Antibody Fv design against a Bacillota L7ae-like protein

The target was the 50S ribosomal protein L7ae-like protein from Bacillota.

Target sequence: MAVHENKVIGLKQTVKAIKQNRAKLVYVAEDANSSLTGPVVEICNKKEIDVEYVKTSRELGLLNGISVCAAVVCILK

Starting Fv (heavy chain H: and light chain L:, each numbered sequentially): VH: QVQLVQSGAEVKKPGSSVKVSCKASGGNAFYRLISWVRQAPGQGLEYLGWIMAVFGEAKYNEKFKGRVTITADKSTSTAYMELSSLRSEDTAVYYCARIPIGPGPKDGGYYWGQGTMVTVSS VL: DVVMTQSPLSLPVTLGQPASISCRSSQSVVNSNGNNKLYWFQQRPGQSPRRLIYKASNRDSGVPDRFSGSGSGTDFTLKISRVEAEDVGVYYCMQDLSDPATFGQGTKLEIK

Modelled complex:
């Protein structure tokens, strides 16, 4: 069974959570457009926020209970 | 910093089951993908499956479907692999491993457990 | 399943000589983003495997620069520019584009 966690889904919401120091860990879809996800990964590295990759954006979306692809998902503190 | 520590060696009879534990320690260990890989004596590596515990999702090599179960316990940060209906060809060292898709941890973090020898014999 | 075929399976090398290991996949291991989902592992005698190379050509932190990976699509190579004594072990390629992830048979590198 999936564990319920406080999270936000998507690039915009993830960047917002990172800037607000609310990010615990960020999941990044490896097959997503790196021009979109690369800057998020860079910010995570600079702020020492853990990044975990998931193989596909479809899988990351499905894992989080949405019918569309997700490029990033941010677990909140 | 992340360490994977596995349970000890086991000797089992054909037809029985074995459950190997893999305790992950270190920051955010519960949120990491954990893979299970085995290696028969003198042989190569064979992928069994993986779990991403935070999502409750485990995936399996179809070769082992119906015999392998991979689970995790958040409260102990421990992953488990159970293999049932054991055969002599299941004799192997079983590894849990963090196999990142991208760059590994900058601190040179831990990738593989120490291995658990499972011997299946009459 | 994607079959990963390594050659050679046994590779005796004199210290200081280069070594080259080939890995061929039965189908492309390139994802939609253009990444080669191909990885190289080293297993020293009596030890757990260690990843050397991810996405075909990227060296992990702490891996000596004498190791390099190359190739794309279905054909990949791991090179060691100058073999050292600590390089003894078995080398595996792995793909993880298609489930399940699959390994090559391994290449045993020995000093002769």
């Amino acid at each position: 069974m999936a564990v319920h966690e406080n999270k936000v889904i998507g690039l915009k919401q993830t960047v917002k959570a990172i800037k607000q120091n609310r990010a615990k860990l960020v999941y990044v879809a490896e097959d997503a457009n790196s021009s979109l996800t690369g800057p998020v990964v860079e910010i995570c590295n600079k702020k020492e926020i853990d990044v975990e990759y998931v193989k596909t954006s479809r899988e990351l979306g499905l894992l989080n209970g949405i019918s569309v692809c997700a490029a990033v998902v941010c677990i909140l503190k | 910093q992340v360490q994977l520590v596995q349970s000890g060696a086991e000797v089992k009879k054909p037809g029985s089951s074995v459950k190997v534990s893999c305790k992950a320690s270190g920051g955010n260990a519960f949120y990491r993908l954990i893979s299970w890989v085995r290696q028969a004596p003198g042989q190569g590596l064979e992928y069994l499956g993986w779990i991403m515990a935070v999502f409750g999702e485990a995936k399996y090599n179809e070769k082992f479907k119906g015999r392998v179960t991979i689970t995790a316990d958040k409260s102990t940060s421990t992953a488990y692999m159970e293999l049932s209906s054991l055969r002599s060809e299941d004799t192997a060292v079983y590894y849990c491993a963090r196999i990142p898709i991208g760059p590994g941890p900058k601190d040179g973090g831990y990738y593989w457990g120490q291995g658990t020898m499972v011997t299946v014999s009459s | 399943d994607v079959v990963m075929t390594q050659s050679p399976l046994s590779l005796p090398v004199t210290l200081g000589q280069p070594a080259s290991i080939s890995c061929r996949s039965s189908q492309s291991v390139v994802n939609s983003n253009g990444n080669n989902k191909l990885y190289w592992f080293q297993q020293r005698p009596g030890q757990s495997p260690r990843r050397l190379i991810y996405k075909a050509s990227n060296r992990d932190s702490g891996v000596p620069d004498r190791f390099s990976g190359s190739g794309s699509g279905t054909d990949f190579t791991l090179k060691i520019s100058r073999v050292e004594a600590e390089d003894v072990g078995v080398y595996y390629c792995m793909q993880d584009l298609s489930d399940p992830a699959t390994f090559g048979q391994g290449t045993k590198l020995e000093i002769k």

All structures and binding outcomes described here were predicted by computation, and none was measured in an experiment.

Trial 1. The change was H:Tyr31→Phe in CDR-H1. The tyrosine hydrogen-bonded to target Glu5 and Lys24, lay against both and Leu25, and made a backbone hydrogen bond to Tyr27. Predicted affinity decreased, and the starting design remained the incumbent. Phenylalanine kept the backbone bond and touched target Glu5, Lys24 and Ile75, but the side-chain hydrogen bonds were gone. This charged patch probably favored a polar tip.

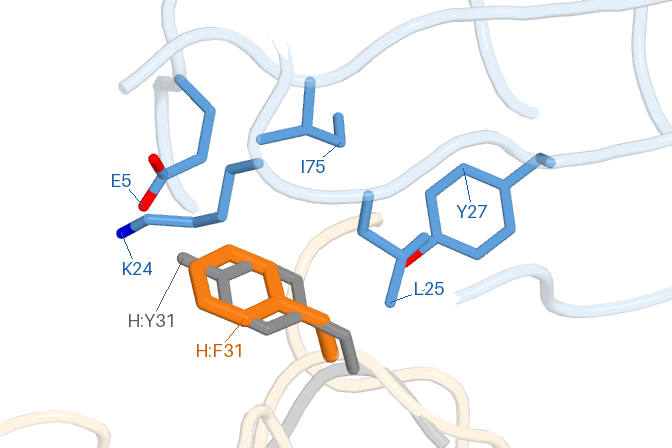
H:Tyr31→Phe, with the old side chain gray, the new one orange, and target Glu5, Lys24, Leu25, Tyr27 and Ile75 blue. These views use one predicted model apiece and draw its polar contacts as dashes; the description keeps to bonds found in a majority of the models.

Trial 2. H:Tyr31→Leu was combined with H:Ala53→Glu in CDR-H2 and H:Ile101→Gln in CDR-H3. The tyrosine bonded to target Glu5 and Lys24, the alanine had no lasting contact, and the isoleucine rested against target Glu30, Tyr53, Val54 and Lys55. The variant ranked far worse and was dropped. Neither H:Leu31 nor H:Glu53 engaged the target consistently, and H:Gln101 lost target Val54. The losses at H:31 and H:101 were plausible causes, though no change was isolated.

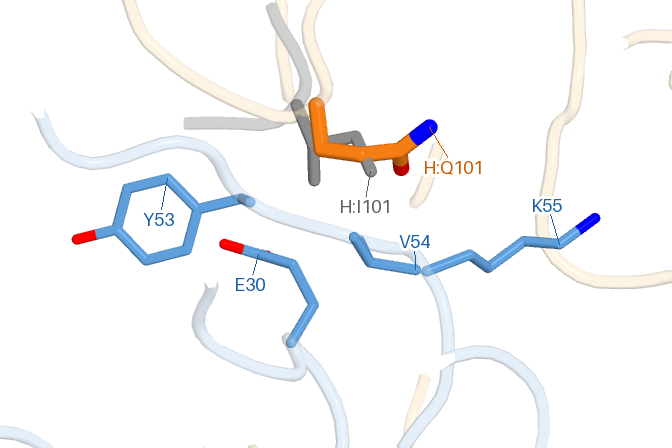
H:Ile101→Gln beside target Glu30, Tyr53, Val54 and Lys55.

Trial 3. H:Arg32→Leu in CDR-H1 came with L:Asn33→Gln and L:Asn35→Tyr in CDR-L1. The arginine formed salt bridges with target Asp50 and Glu52 and bonded to the Val51 backbone, while the asparagines hydrogen-bonded around target Glu30. Predicted affinity was much lower, so the incumbent stayed. H:Leu32 only grazed target Glu52, L:Gln33 bonded to the target Asp31 backbone, and L:Tyr35 leaned on target Glu30. Removing a cation from an acidic patch likely hurt, although the light-chain changes may have contributed.

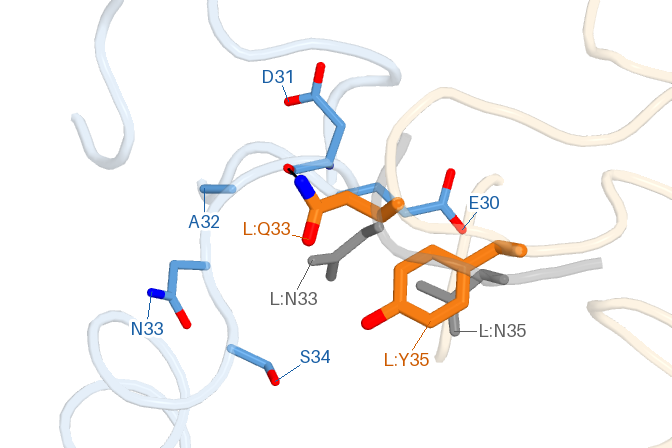
L:Asn33→Gln and L:Asn35→Tyr near target Glu30, Asp31 and Ala32.

Trial 4. H:Lys59→Arg altered a CDR-H2 residue that formed a salt bridge with target Glu59. The variant was predicted to bind better and became the incumbent. Arginine made the same bridge, so the contacts did not explain the gain. Its broader charged group may have met the carboxylate more comfortably.

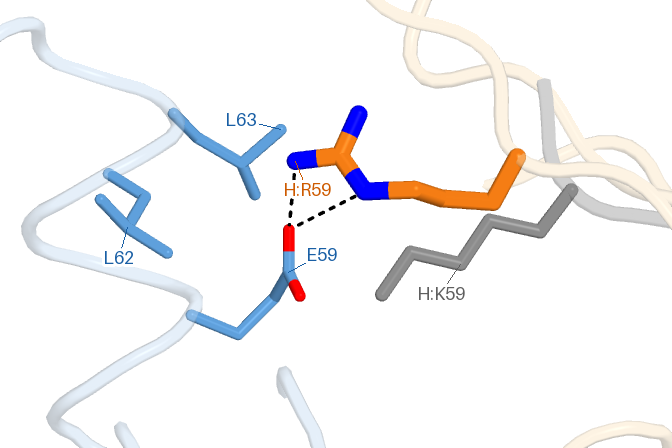
H:Lys59→Arg with target Glu59, Leu62 and Leu63.

Trial 5. H:Glu57→Lys in CDR-H2 was paired with L:Lys37→Tyr in CDR-L1. The glutamate touched target Leu63, and the lysine formed a salt bridge with target Glu30. Predicted affinity increased, and both changes were carried forward. H:Lys57 still touched target Leu63, while L:Tyr37 hydrogen-bonded to target Glu30 and lay against target Lys55, which gained a salt bridge with L:Asp96. Either the added ring contact or the charge reversal facing a rather acidic site could have helped.

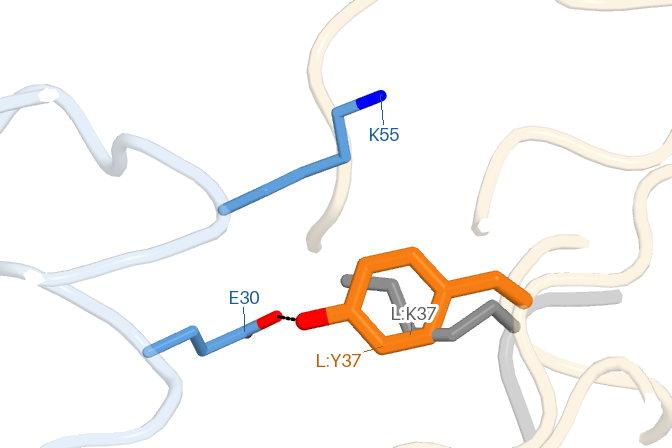
L:Lys37→Tyr with target Glu30 and Lys55.

Trial 6. H:Tyr31→Glu replaced the ring that contacted target Glu5, Lys24 and Leu25. Predicted affinity was essentially unchanged, and the incumbent kept tyrosine. Glutamate formed a salt bridge with target Lys24 and preserved the backbone bond to Tyr27. The new ion pair seemed to offset the lost ring contacts.

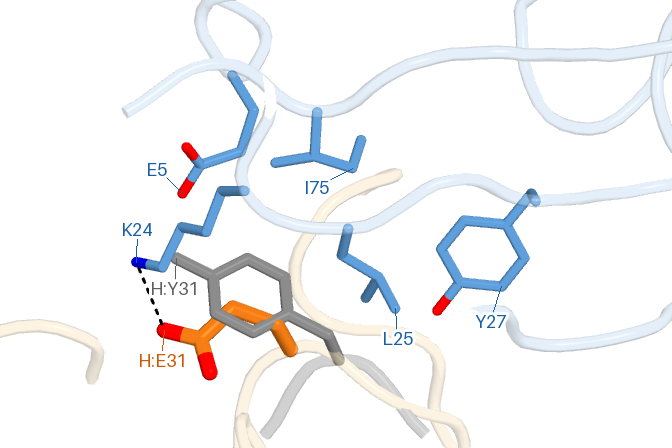
H:Tyr31→Glu among target Glu5, Lys24, Leu25 and Tyr27.

Trial 7. The change was H:Leu33→Lys in CDR-H1, where leucine made a backbone hydrogen bond to target Glu52. This variant outperformed the incumbent in silico and replaced it. Lysine merely brushed target Tyr27 and Glu52, while H:Arg32 gained contact with target Leu25 and H:Met52 shifted from target Tyr27 to Leu63. Direct contacts gave no clear explanation, but longer-range attraction to the target's acidic residues was a possibility.

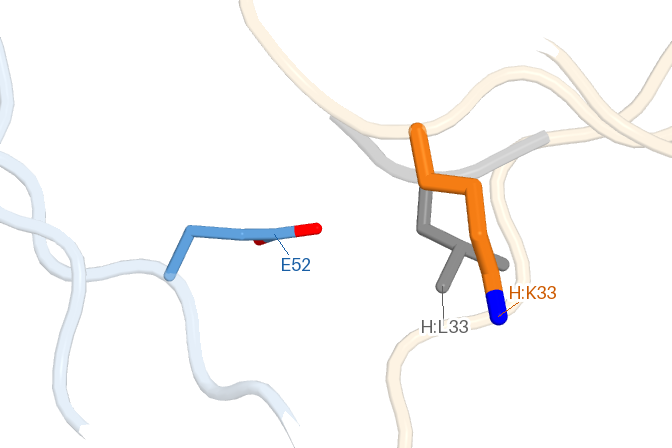
H:Leu33→Lys near target Glu52.

Trial 8. H:Gly56→Ala in CDR-H2 accompanied L:Asp96→Pro in CDR-L3. The glycine skimmed target Ala2 and Val3, and the aspartate held target Lys55 through a salt bridge and a backbone hydrogen bond. The pair ranked about level with the incumbent and was not kept. Alanine made no persistent contact, and proline retained only the backbone bond. The salt bridge was perhaps dispensable, unless the changes offset each other.

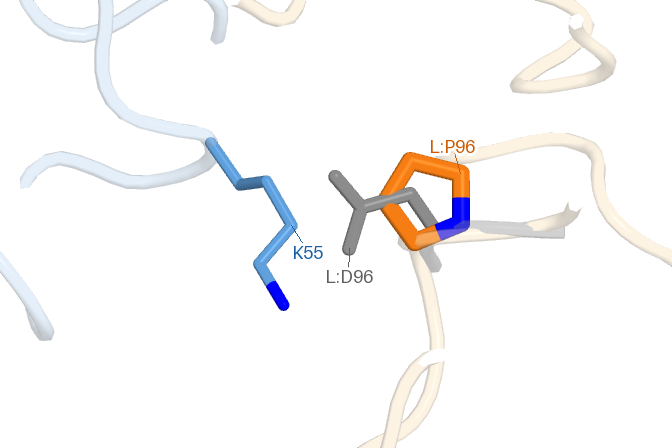
L:Asp96→Pro beside target Lys55.

Trial 9. H:Phe55→Tyr in CDR-H2 was tried with L:Leu97→Tyr in CDR-L3. The phenylalanine sat among target Tyr27, Leu63, Asn64 and Ile75, and the leucine made a backbone hydrogen bond to target Lys55. The variant was predicted to bind worse and was set aside. H:Tyr55 gained a hydrogen bond to target Asn64 but lost Ile75, while L:Tyr97 scarcely reached target Lys55. A hydroxyl in a largely nonpolar pocket, the missing backbone bond, or both may have been responsible.

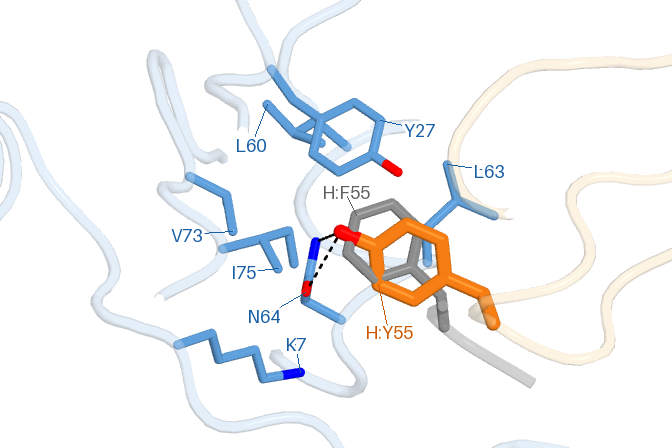
H:Phe55→Tyr among target Tyr27, Leu63, Asn64 and Ile75.

Trial 10. H:Phe55→Ile was made alone, removing the ring from target Tyr27, Leu63, Asn64 and Ile75. Predicted affinity was lower, and phenylalanine stayed. Isoleucine still met target Tyr27 and Leu63 but no longer Asn64 or Ile75. The shorter, branched side chain probably left the pocket underfilled.

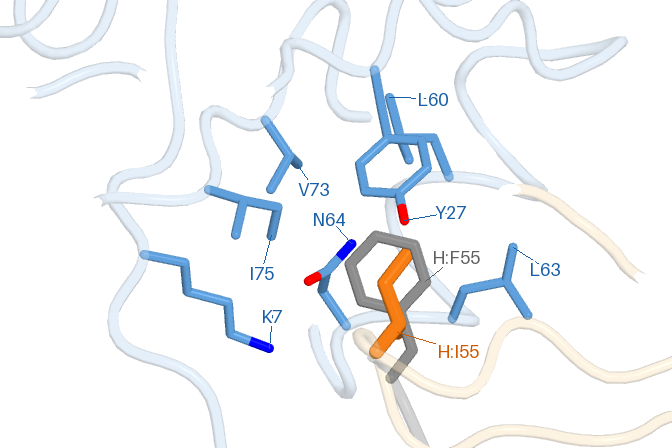
H:Phe55→Ile among target Tyr27, Leu63, Asn64 and Ile75.

Trial 11. H:Met52→Tyr changed a CDR-H2 residue resting on target Leu63. The ranking hardly moved, so the incumbent stood. Tyrosine reached target Tyr27 as well as Leu63, but H:Phe55 lost target Ile75, and H:Phe30 and H:Ala53 lost target Val3. Gains and losses may have cancelled.

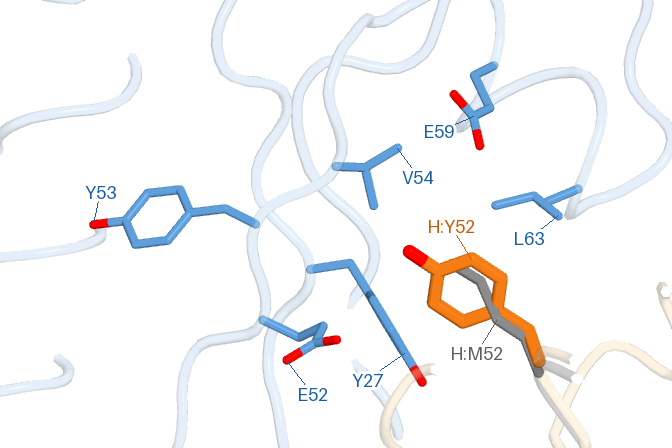
H:Met52→Tyr with target Tyr27, Val54 and Leu63.

Trial 12. The changes were H:Arg32→Ile, H:Met52→Leu and, in CDR-L1, L:Asn31→Gln. The arginine bridged target Asp50 and Glu52 and also contacted Leu25 and Val51, the methionine touched target Leu63, and the asparagine grazed target Lys55. The combination underperformed in silico and was discarded. H:Ile32 barely reached target Glu52, H:Leu52 lay on target Tyr27, and L:Gln31 made only marginal contacts. As in trial 3, the lost arginine salt bridges were a likely cause that could not be separated from the other changes.

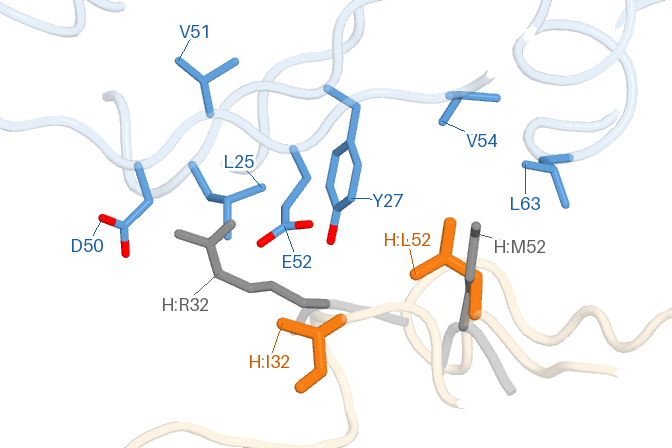
H:Arg32→Ile and H:Met52→Leu with target Tyr27, Asp50, Glu52 and Leu63.

Trial 13. H:Ile101→Asn was combined with L:Tyr37→Gln. The isoleucine covered target Glu30, Tyr53, Val54 and Lys55, and the tyrosine engaged the same Glu30 and Lys55. Predicted affinity decreased, leaving the incumbent in place. Asparagine kept only target Lys55, and glutamine hardly touched target Glu30. These polar replacements apparently covered the shared patch less well, though their separate costs were unknown.

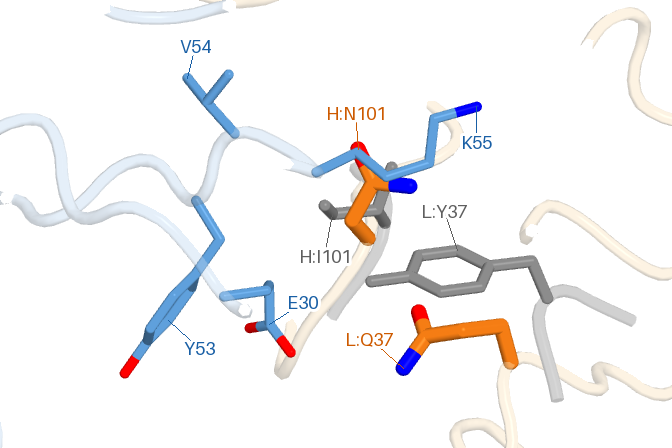
H:Ile101→Asn and L:Tyr37→Gln with target Glu30, Tyr53, Val54 and Lys55.

Trial 14. L:Tyr37→Lys restored the starting residue in place of the tyrosine that bonded to target Glu30 and lay against target Lys55. The reversion ranked worse and was not adopted. Lysine regained its salt bridge with target Glu30 but lacked the Lys55 contact. This isolated a benefit of tyrosine, probably because a hydrogen bond plus ring packing was worth more here than an ion pair.

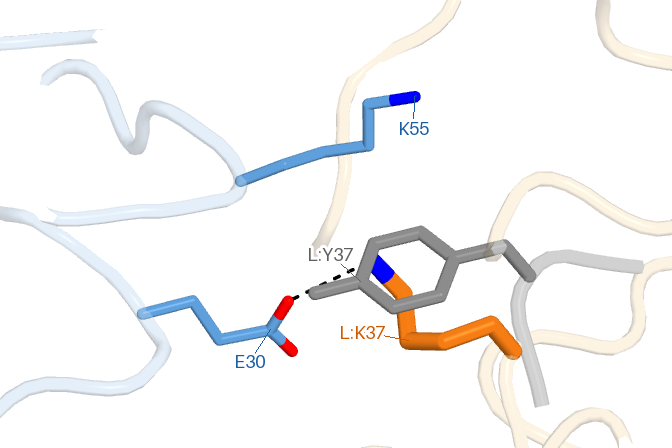
L:Tyr37→Lys with target Glu30 and Lys55.

Trial 15. H:Tyr31→Glu and H:Met52→Tyr were joined by H:Ile34→Leu in CDR-H1. The tyrosine touched target Glu5 and Lys24 and made a backbone bond to Tyr27, the methionine touched target Leu63, and the isoleucine had no regular target contact. Predicted affinity was higher, and all three changes were kept. H:Glu31 formed a salt bridge with target Lys24 and retained the backbone bond, H:Tyr52 spread over target Tyr27, Val54 and Leu63, and H:Leu34 stayed out of steady contact. The changes at H:31 and H:52 had each been neutral alone, so they may have cooperated, or the leucine may have adjusted the loop.

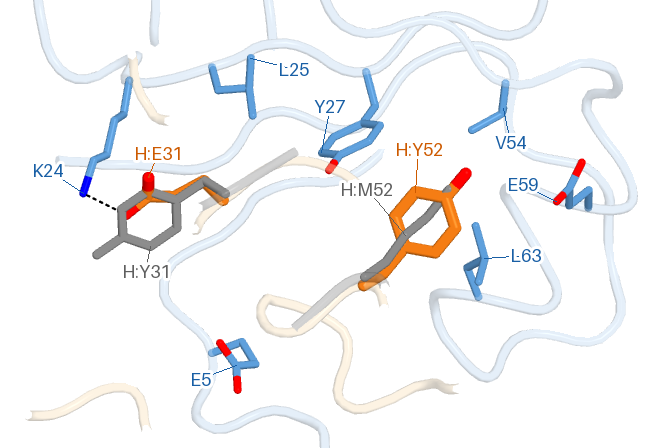
H:Tyr31→Glu and H:Met52→Tyr with target Lys24, Tyr27, Val54 and Leu63.

The last incumbent was the best design overall. It ranked far better than the start, and its interface was modelled with confidence. It carried H:Tyr31→Glu, H:Leu33→Lys, H:Ile34→Leu, H:Met52→Tyr, H:Glu57→Lys, H:Lys59→Arg and L:Lys37→Tyr.

Final Fv: VH: QVQLVQSGAEVKKPGSSVKVSCKASGGNAFERKLSWVRQAPGQGLEYLGWIYAVFGKARYNEKFKGRVTITADKSTSTAYMELSSLRSEDTAVYYCARIPIGPGPKDGGYYWGQGTMVTVSS VL: DVVMTQSPLSLPVTLGQPASISCRSSQSVVNSNGNNYLYWFQQRPGQSPRRLIYKASNRDSGVPDRFSGSGSGTDFTLKISRVEAEDVGVYYCMQDLSDPATFGQGTKLEIK

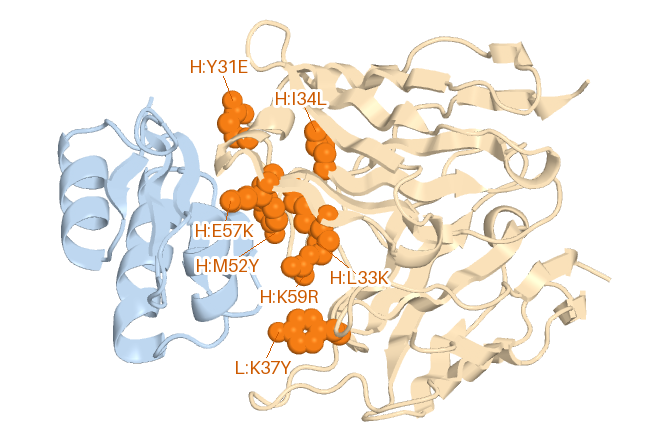
The final complex, with the target pale blue, the binder pale orange, and side chains that differ from the start as orange spheres.

The predictions favored a nonpolar center ringed by matched polar groups. At the center, H:55 preferred phenylalanine, which finally lay among target Tyr27, Leu60, Leu63, Asn64, Val73 and Ile75, with tyrosine at H:52 alongside as part of a favorable combination. The target patch around Glu30 and Lys55 was best served by a hydrophobic side chain at H:101 and tyrosine at L:37. Around the rim, the better designs placed arginine at H:32 against target Asp50 and Glu52, and tyrosine or glutamate at H:31 against target Lys24. Lysine at H:33 and arginine at H:59 also raised predicted affinity, although neither held a steady contact in the final model.

The predictions disfavored a purely nonpolar side chain at H:31, a smaller branched one at H:55, and lysine at L:37. On the weaker evidence of combined changes, they also argued against aliphatic residues at H:32, amides at H:101 and an added hydroxyl at H:55.